# A nanobody against a Raineyella acylphosphatase

Target, acylphosphatase from Raineyella: MTDTSLEELHAVVHGHVQGVGFRFWTERQAAQLGLVGWVANRSNGTVEILAQGTHEQVVELLRKLKSPMTPGAVEFLDREIRTPTQRYHSFDISY

Starting nanobody (VHH): QVQLVESGGGSVQAGGSLRLSCAASGSTAGIDAFGWFRQAPGKEREGVAALDLSDGTPYYANSVKGRFTVSLDNAKNTVYLQMNSLKPEDTALYYCAAFEYDDDDTIRVRFKGYWGQGTQVTVSA

Predicted starting complex, target first:
């Protein structure tokens, strides 16, 4: 079952992005926008983000991730906006 | 190749104002965003303000919101940071940065950053 009004941003952020407050910054942005999902450090040095909300909310988080205000130094990010297959109810930092 | 030269730093009493300038030269047509950053002794560099050139949206750190304003003069390729109601905790070396990102790929966005040498701002109590 797919909720056509609910969208999901999946992003993988590469660069100097671990140990610089990136996950806490992401959680704060997601909370301000009303998004749910998670952000996590990965063993390959990346930060992975999954954020669910309206199209407008998801696109705005992506704009913030592309902004110079991110902690550390983003070299590139991979992103996809898609229809979620499961629902989250809060935005959490996953360890 | 983008070169950035900051100016306008100096010493000022708390409550005062300064206007920083960042002149961009070289291959500037590809710049997608400008940002102002600062680093105080013993602290990590932090973002202060940024300007997204695609839609003109400014971004501010919470510590400076309402006091600082970022703007661009396209004709001069110059980014400004107007700093009002300055506090001693605003004392830092301020850097201008320019960012290019290639968002033509449906999956990957790539970033390249150019940095100035910095201009010192000192706010005395």
């Amino acid at each position: 079952m797919t909720d056509t009004s609910l969208e999901e941003l999946h992003a993988v952020v590469h660069g100097h992005v671990q140990g610089v407050g990136f996950r806490f910054w992401t959680e704060r942005q997601a909370a301000q926008l009303g998004l749910v999902g998670w952000v996590a450090n990965r063993s390959n040095g990346t930060v992975e983000i999954l954020a669910q909300g309206t199209h407008e909310q998801v696109v705005e988080l992506l704009r913030k991730l592309k902004s110079p205000m991110t902690p550390g130094a983003v070299e590139f990010l991979d992103r996809e906006i898609r229809t979620p297959t499961q629902r989250y109810h809060s935005f959490d930092i996953s360890y | 190749q983008v070169q950035l030269v900051e100016s306008g730093g100096g010493s000022v009493q708390a409550g005062g104002s300064l206007r920083l300038s960042c002149a961009a030269s070289g291959s500037t047509a590809g710049i997608d965003a400008f940002g102002w950053f600062r680093q105080a002794p013993g602290k990590e560099r932090e973002g202060v303000a940024a300007l997204d050139l695609s839609d003109g949206t400014p971004y501010y750190a919470n510590s400076v919101k309402g006091r600082f304003t970022v703007s661009l003069d396209n004709a001069k390729n110059t980014v400004y940071l107007q700093m009002n109601s300055l506090k001693p905790e605003d004392t830092a070396l301020y850097y201008c940065a320019a960012f290019e990102y290639d968002d033509d790929d449906t999956i990957r966005v790539r970033f390249k950053g150019y940095w100035g040498q910095g201009t010192q701002v000192t706010v005395s109590a």

The site included the target's strand from Val74 to Arg79, helical residues Arg63 and Lys66, and the loop carrying Pro68 and Met69. The binder's CDR3 paired with the strand through backbone hydrogen bonds, while residues from all three CDRs and the framework surrounded the loop.

All structures and outcomes here were computed, not measured. Numbering runs sequentially along each chain, without an antibody scheme. Each variant was compared with its parent, the best design up to that point.

## 1. Asp103 to Trp and Ile107 to Lys

This pair of CDR3 mutations was predicted to impair binding. Asp103 had formed salt bridges with target Lys66 and Arg79, while Ile107 lay against target Asp78 and paired backbones with Arg79. The variant could not be placed reliably, and either mutation could have been responsible.

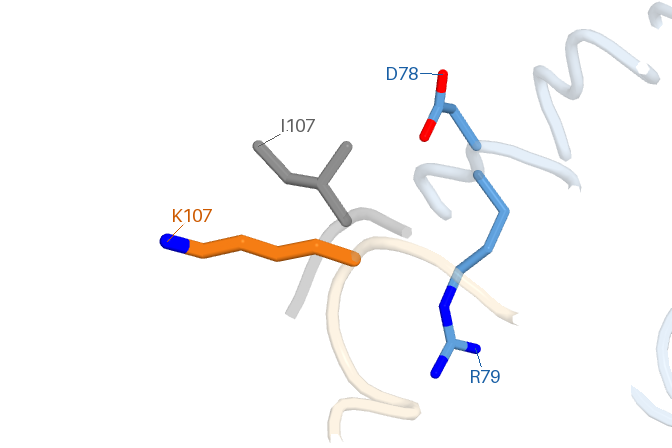
Ile107 to Lys near target Asp78 and Arg79, with the old side chain gray, the new one orange and target residues blue. Only one of the repeated predictions is pictured each time, with dashes for its possible hydrogen bonds; a bond that most other predictions lack is treated as absent in the text.

## 2. Arg110 to Lys

Exchanging Arg110 for Lys left predicted binding about the same. Both side chains only grazed target Glu75 and Phe76, suggesting that this CDR3 position contributed little.

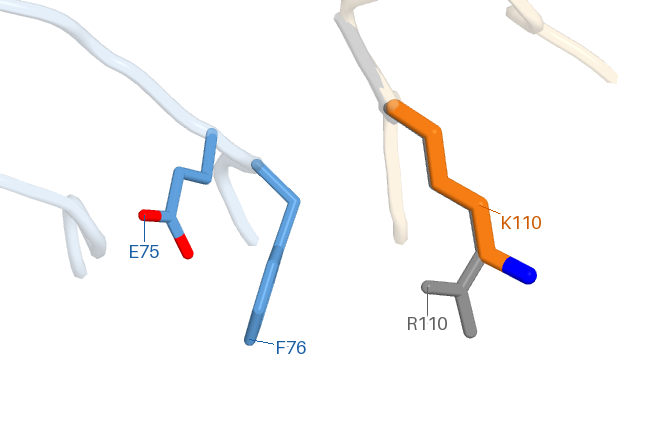
Arg110 to Lys beside target Glu75 and Phe76.

## 3. Phe111 to Lys

With Lys replacing Phe111 in CDR3, the design was less likely to bind, by the model. The ring had rested against target Lys66 and Val74 through Leu77, and its backbone paired with Glu75. No dependable pose emerged, plausibly because a positive charge suited neither the nonpolar contacts nor the nearby Lys66.

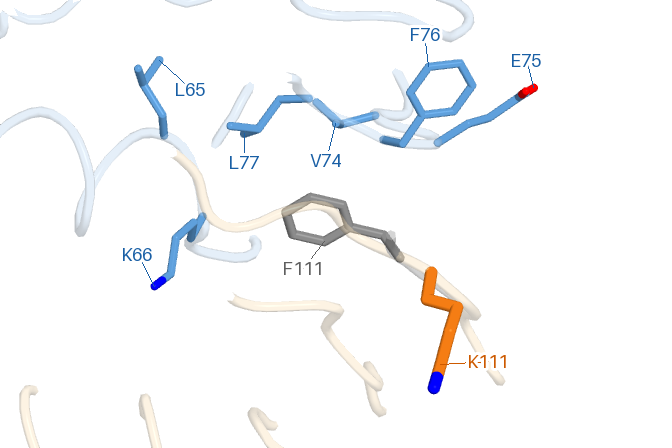
Phe111 to Lys, overlaid on the parent's pose, with target Lys66 and Val74 through Leu77.

## 4. Arg108 to Met and Phe111 to Leu

Together these mutations brought a large predicted loss. Arg108 had contacted target Phe76 and formed a salt bridge with Asp78, which neutral Met cannot do. Leu kept position 111 nonpolar but changed its shape. The pose became uncertain, and the two effects could not be separated.

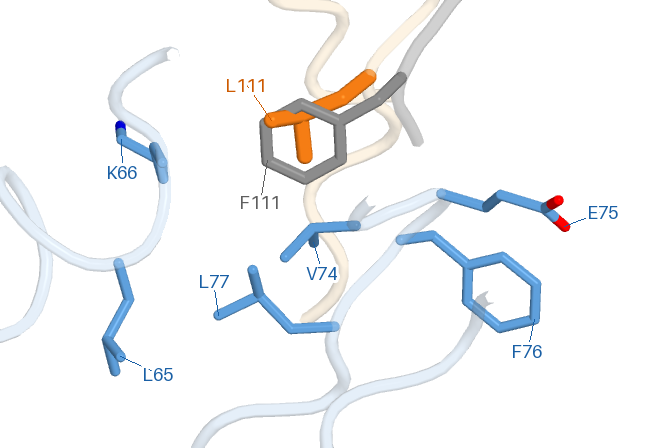
Phe111 to Leu among target Lys66, Val74, Phe76 and Leu77.

## 5. Asp103 to Gly and Arg108 to Ile

The double mutant was a far poorer predicted binder, with no trustworthy pose. It removed the charges that had paired with target Lys66 and Arg79 (Asp103) and Asp78 (Arg108). Lost charge complementarity was a likely cause, although Gly may also have loosened CDR3.

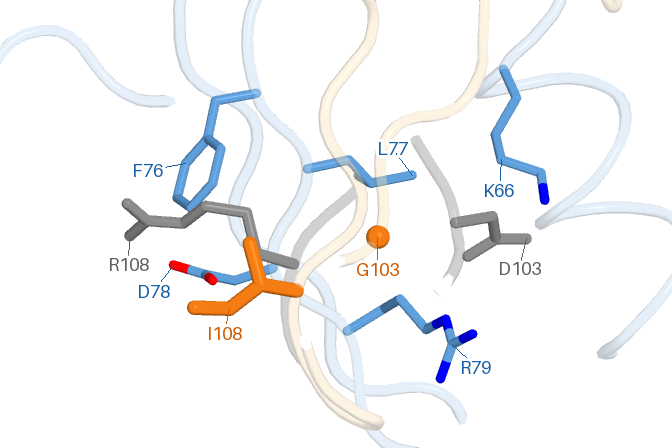
Asp103 to Gly and Arg108 to Ile near target Lys66, Asp78 and Arg79.

## 6. Ile107 to Tyr

Tyr in place of Ile107 made no clear difference to predicted binding. It kept the Asp78 contact and the backbone bonds to target Arg79, and also leaned against Arg79. Binder Arg108 lost its packing with Asp78, and Val109 with Leu77. Position 107 seemed to matter mainly through its backbone.

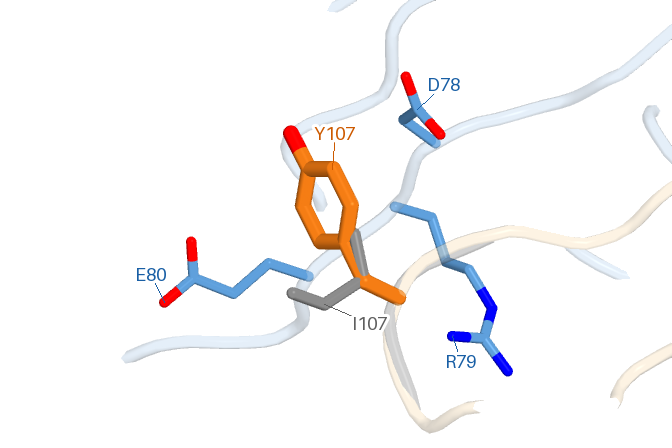
Ile107 to Tyr beside target Asp78, Arg79 and Glu80.

## 7. Phe111 to Asn

The modelled interface deteriorated sharply when Phe111 became Asn. The contacts around target Val74 and Leu77 gave way to an unresolved pose. A small polar amide was probably a poor substitute on this greasy surface.

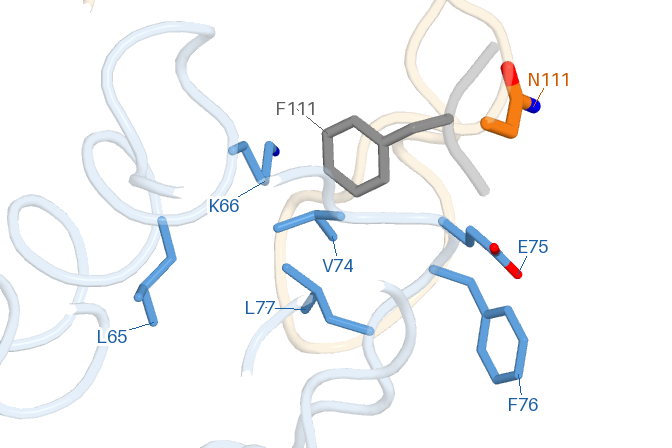
Phe111 to Asn, overlaid on the parent's pose, with target Lys66, Val74 and Leu77.

## 8. Phe111 to Tyr

Changing Phe111 to Tyr made the design much less likely to bind, by the model. Although only a hydroxyl was added, no reliable placement remained. The space by target Lys66 and Val74 may have lacked room or a hydrogen-bond partner for it.

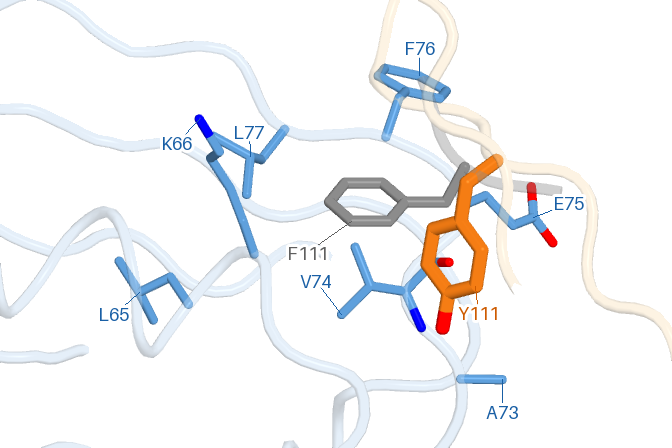
Phe111 to Tyr, overlaid on the parent's pose, with target Lys66 and Ala73 through Leu77.

## 9. Arg110 to Ala

Trimming Arg110 to Ala was roughly neutral for predicted binding. Contact with target Glu75 and Phe76 stayed marginal, so the long cationic side chain appeared dispensable. Binder Asp55 also lost its salt bridge with target Arg63, and Arg108 its packing with Asp78, at no evident cost.

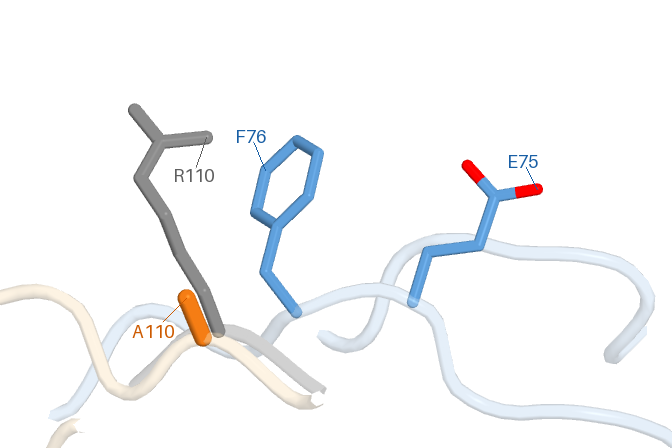
Arg110 to Ala beside target Glu75 and Phe76.

## 10. Thr106 to Pro and Val109 to Ile

These CDR3 mutations produced a predicted gain, and both were carried forward. Pro106 kept the backbone hydrogen bond to target Arg79. Ile109, like Val, contacted Lys66, Leu77 and Arg79 and paired backbones with Leu77. The unchanged contacts did not explain the gain; Pro may have stiffened the loop, or Ile filled its space better.

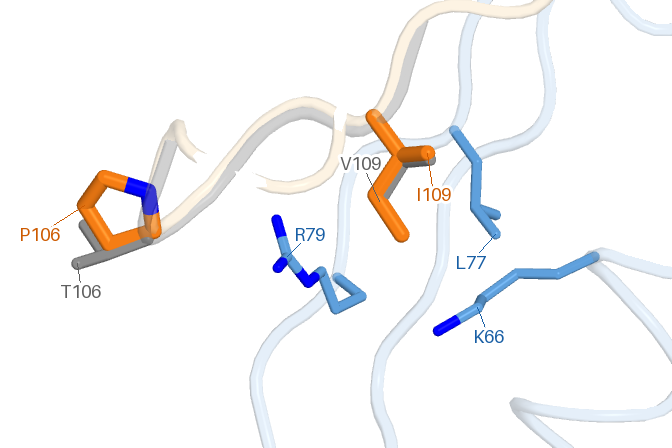
Thr106 to Pro and Val109 to Ile with target Lys66, Leu77 and Arg79.

## 11. Pro106 to Phe

Replacing the new Pro106 with Phe gave a poorer predicted binder. The backbone bond to target Arg79 survived, and the ring found no new partner. The loss may therefore have reflected a less constrained loop or exposed hydrophobic bulk.

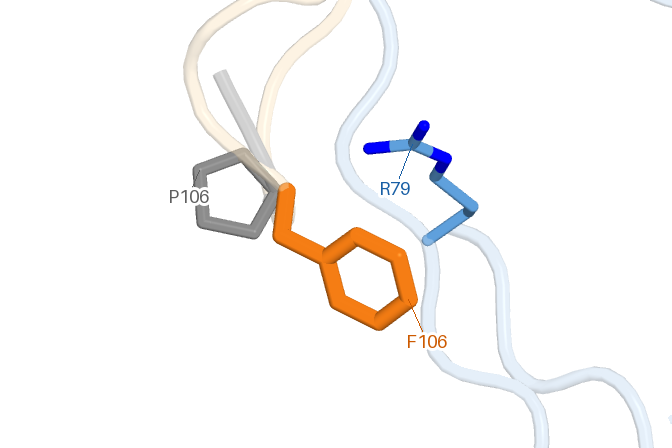
Pro106 to Phe near target Arg79.

## 12. Phe99 to Trp and Asp105 to Gly

This combination in CDR3 was predicted to impair binding severely. Trp99 met target Pro68 as Phe had, while Gly105 lost the backbone hydrogen bond that Asp105 made to Arg79 in this parent. Crowding at Pro68 and added flexibility were both possible causes, and neither was isolated.

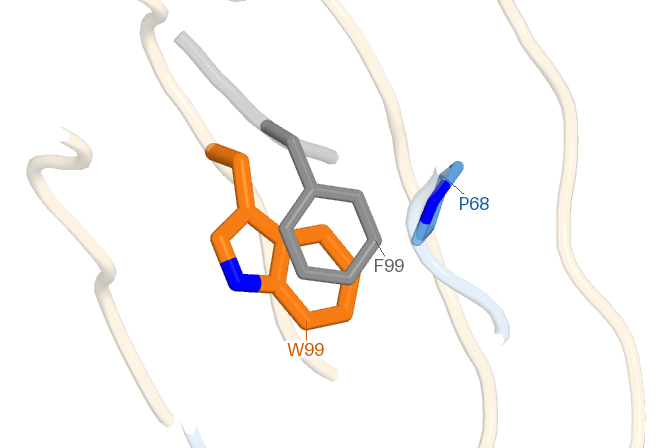
Phe99 to Trp against target Pro68.

## 13. Asp103 to Trp

On its own, Asp103 to Trp caused a large predicted loss. In this parent Asp103 formed a salt bridge with target Lys66, and the variant had no credible pose. A bulky neutral indole probably suited these basic surroundings less than a small acid did.

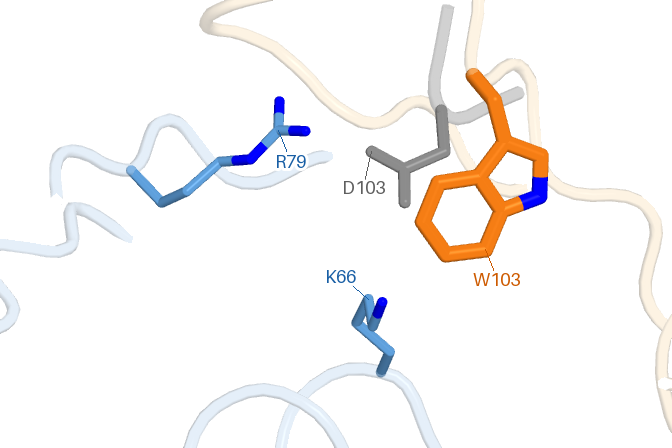
Asp103 to Trp near target Lys66 and Arg79.

## 14. Phe111 to Ile

The modelled interface improved with Ile at position 111, and this variant became the parent. Ile kept the contacts with target Lys66 and Val74 and the backbone pairing with Glu75, but gave up packing with Glu75, Phe76 and Leu77. In CDR2, Tyr59 gained a hydrogen bond to target Glu60. A compact nonpolar side chain apparently sufficed, and its beta branching may have favored strand geometry.

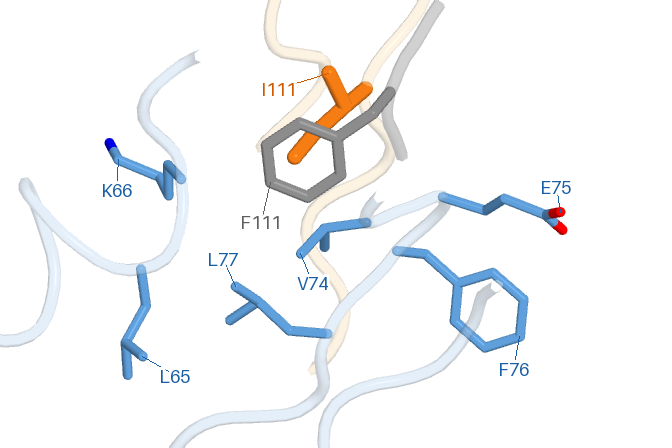
Phe111 to Ile among target Lys66 and Val74 through Leu77.

## 15. Pro106 to Asn and Ile111 to Pro

The resulting design was far less likely to bind, by the model, and could not be positioned with confidence. Pro lacks an amide hydrogen, so it could have disrupted the pairing of position 111 with target Glu75. Asn106 also removed the ring constraint near Arg79, leaving the cause ambiguous.

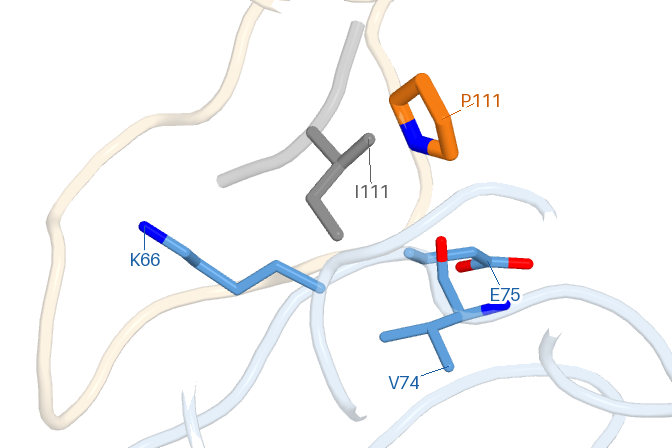
Ile111 to Pro, overlaid on the parent's pose, with target Lys66, Val74 and Glu75.

## 16. Asp103 to Trp

In the Ile111 parent, Asp103 to Trp was a predicted loss. Here Asp103 only brushed target Arg79, whereas Trp lay against both Lys66 and Arg79. Binder Arg108 gained packing with Asp78, but Asp105 lost its backbone bond to Arg79. With no salt bridge to lose, the result suggested that the indole's bulk disturbed the loop.

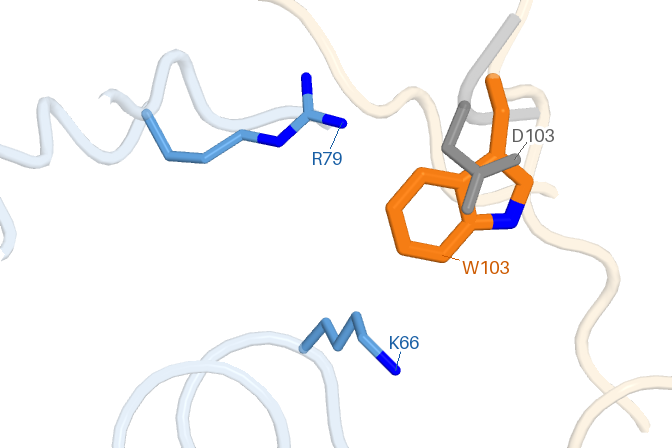
Asp103 to Trp with target Lys66 and Arg79.

## 17. Phe99 to Leu

Leu at position 99 made a better predicted binder and was retained. Phe had contacted target Pro68, and Leu reached Ser67 as well, although binder Ile109 lost contact with Lys66. The smaller aliphatic side chain may have fitted the target's loop more closely.

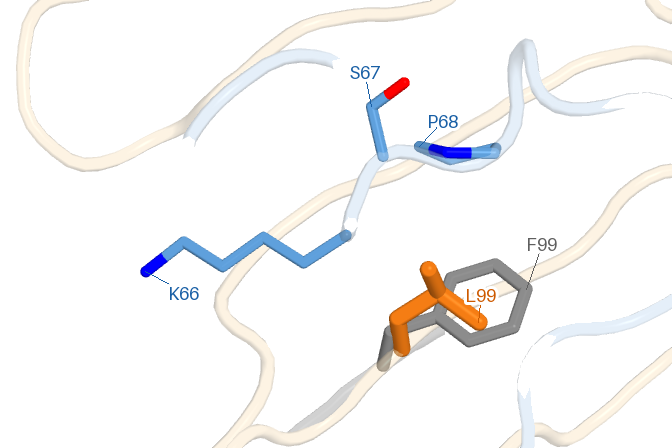
Phe99 to Leu beside target Lys66, Ser67 and Pro68.

## 18. Ala33 to Phe

Enlarging Ala33 in CDR1 to Phe was predicted to impair binding. Ala had touched only target Pro68, while Phe also reached Arg63 and Ser67. Binder Tyr59 gained a hydrogen bond to Arg63 and Ile109 regained Lys66, but Leu99 lost Ser67. Despite the added contacts, the ring may have crowded Leu99's fit.

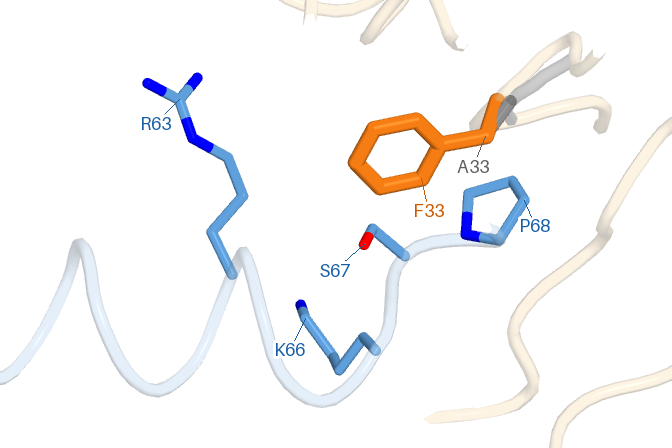
Ala33 to Phe near target Arg63, Lys66, Ser67 and Pro68.

## The resulting design and the site's preferences

The best design was variant 17, carrying Phe99 to Leu, Thr106 to Pro, Val109 to Ile and Phe111 to Ile. It was a far better predicted binder than the start, with a confidently modelled interface.

Final sequence: QVQLVESGGGSVQAGGSLRLSCAASGSTAGIDAFGWFRQAPGKEREGVAALDLSDGTPYYANSVKGRFTVSLDNAKNTVYLQMNSLKPEDTALYYCAALEYDDDDPIRIRIKGYWGQGTQVTVSA

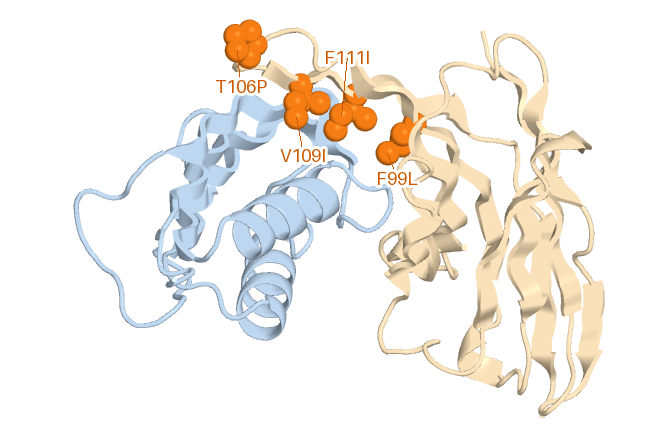
The final complex, with the target pale blue, the binder pale orange and side chains that differ from the start as orange spheres.

The predictions favored a CDR3 that paired with the target's strand, with binder positions 107, 109 and 111 bonding to the backbones of Arg79, Leu77 and Glu75. Position 111 was especially selective: it did best with nonpolar Ile against target Lys66 and Val74, and poorly with Lys, Asn or Tyr. Pro106 and Ile109 were favored as a pair, whereas position 107 accepted Tyr and position 110 accepted Lys or Ala.

Around target Pro68, the model preferred modest nonpolar side chains, Ala33 and Leu99, to Phe. Binder Arg108 paired with target Asp78 and looked worth keeping, although it was never mutated alone. In CDR2, Asp52 and Asp55 met target Arg63, and Tyr59 engaged Glu60, Lys64 and Met69, but these positions went untested.

The predictions argued against Trp at 103, Phe at 33 or 106, and polar groups at 111. Overall, they favored intact backbone pairing and compact, well-fitting side chains over extra contact from bulk.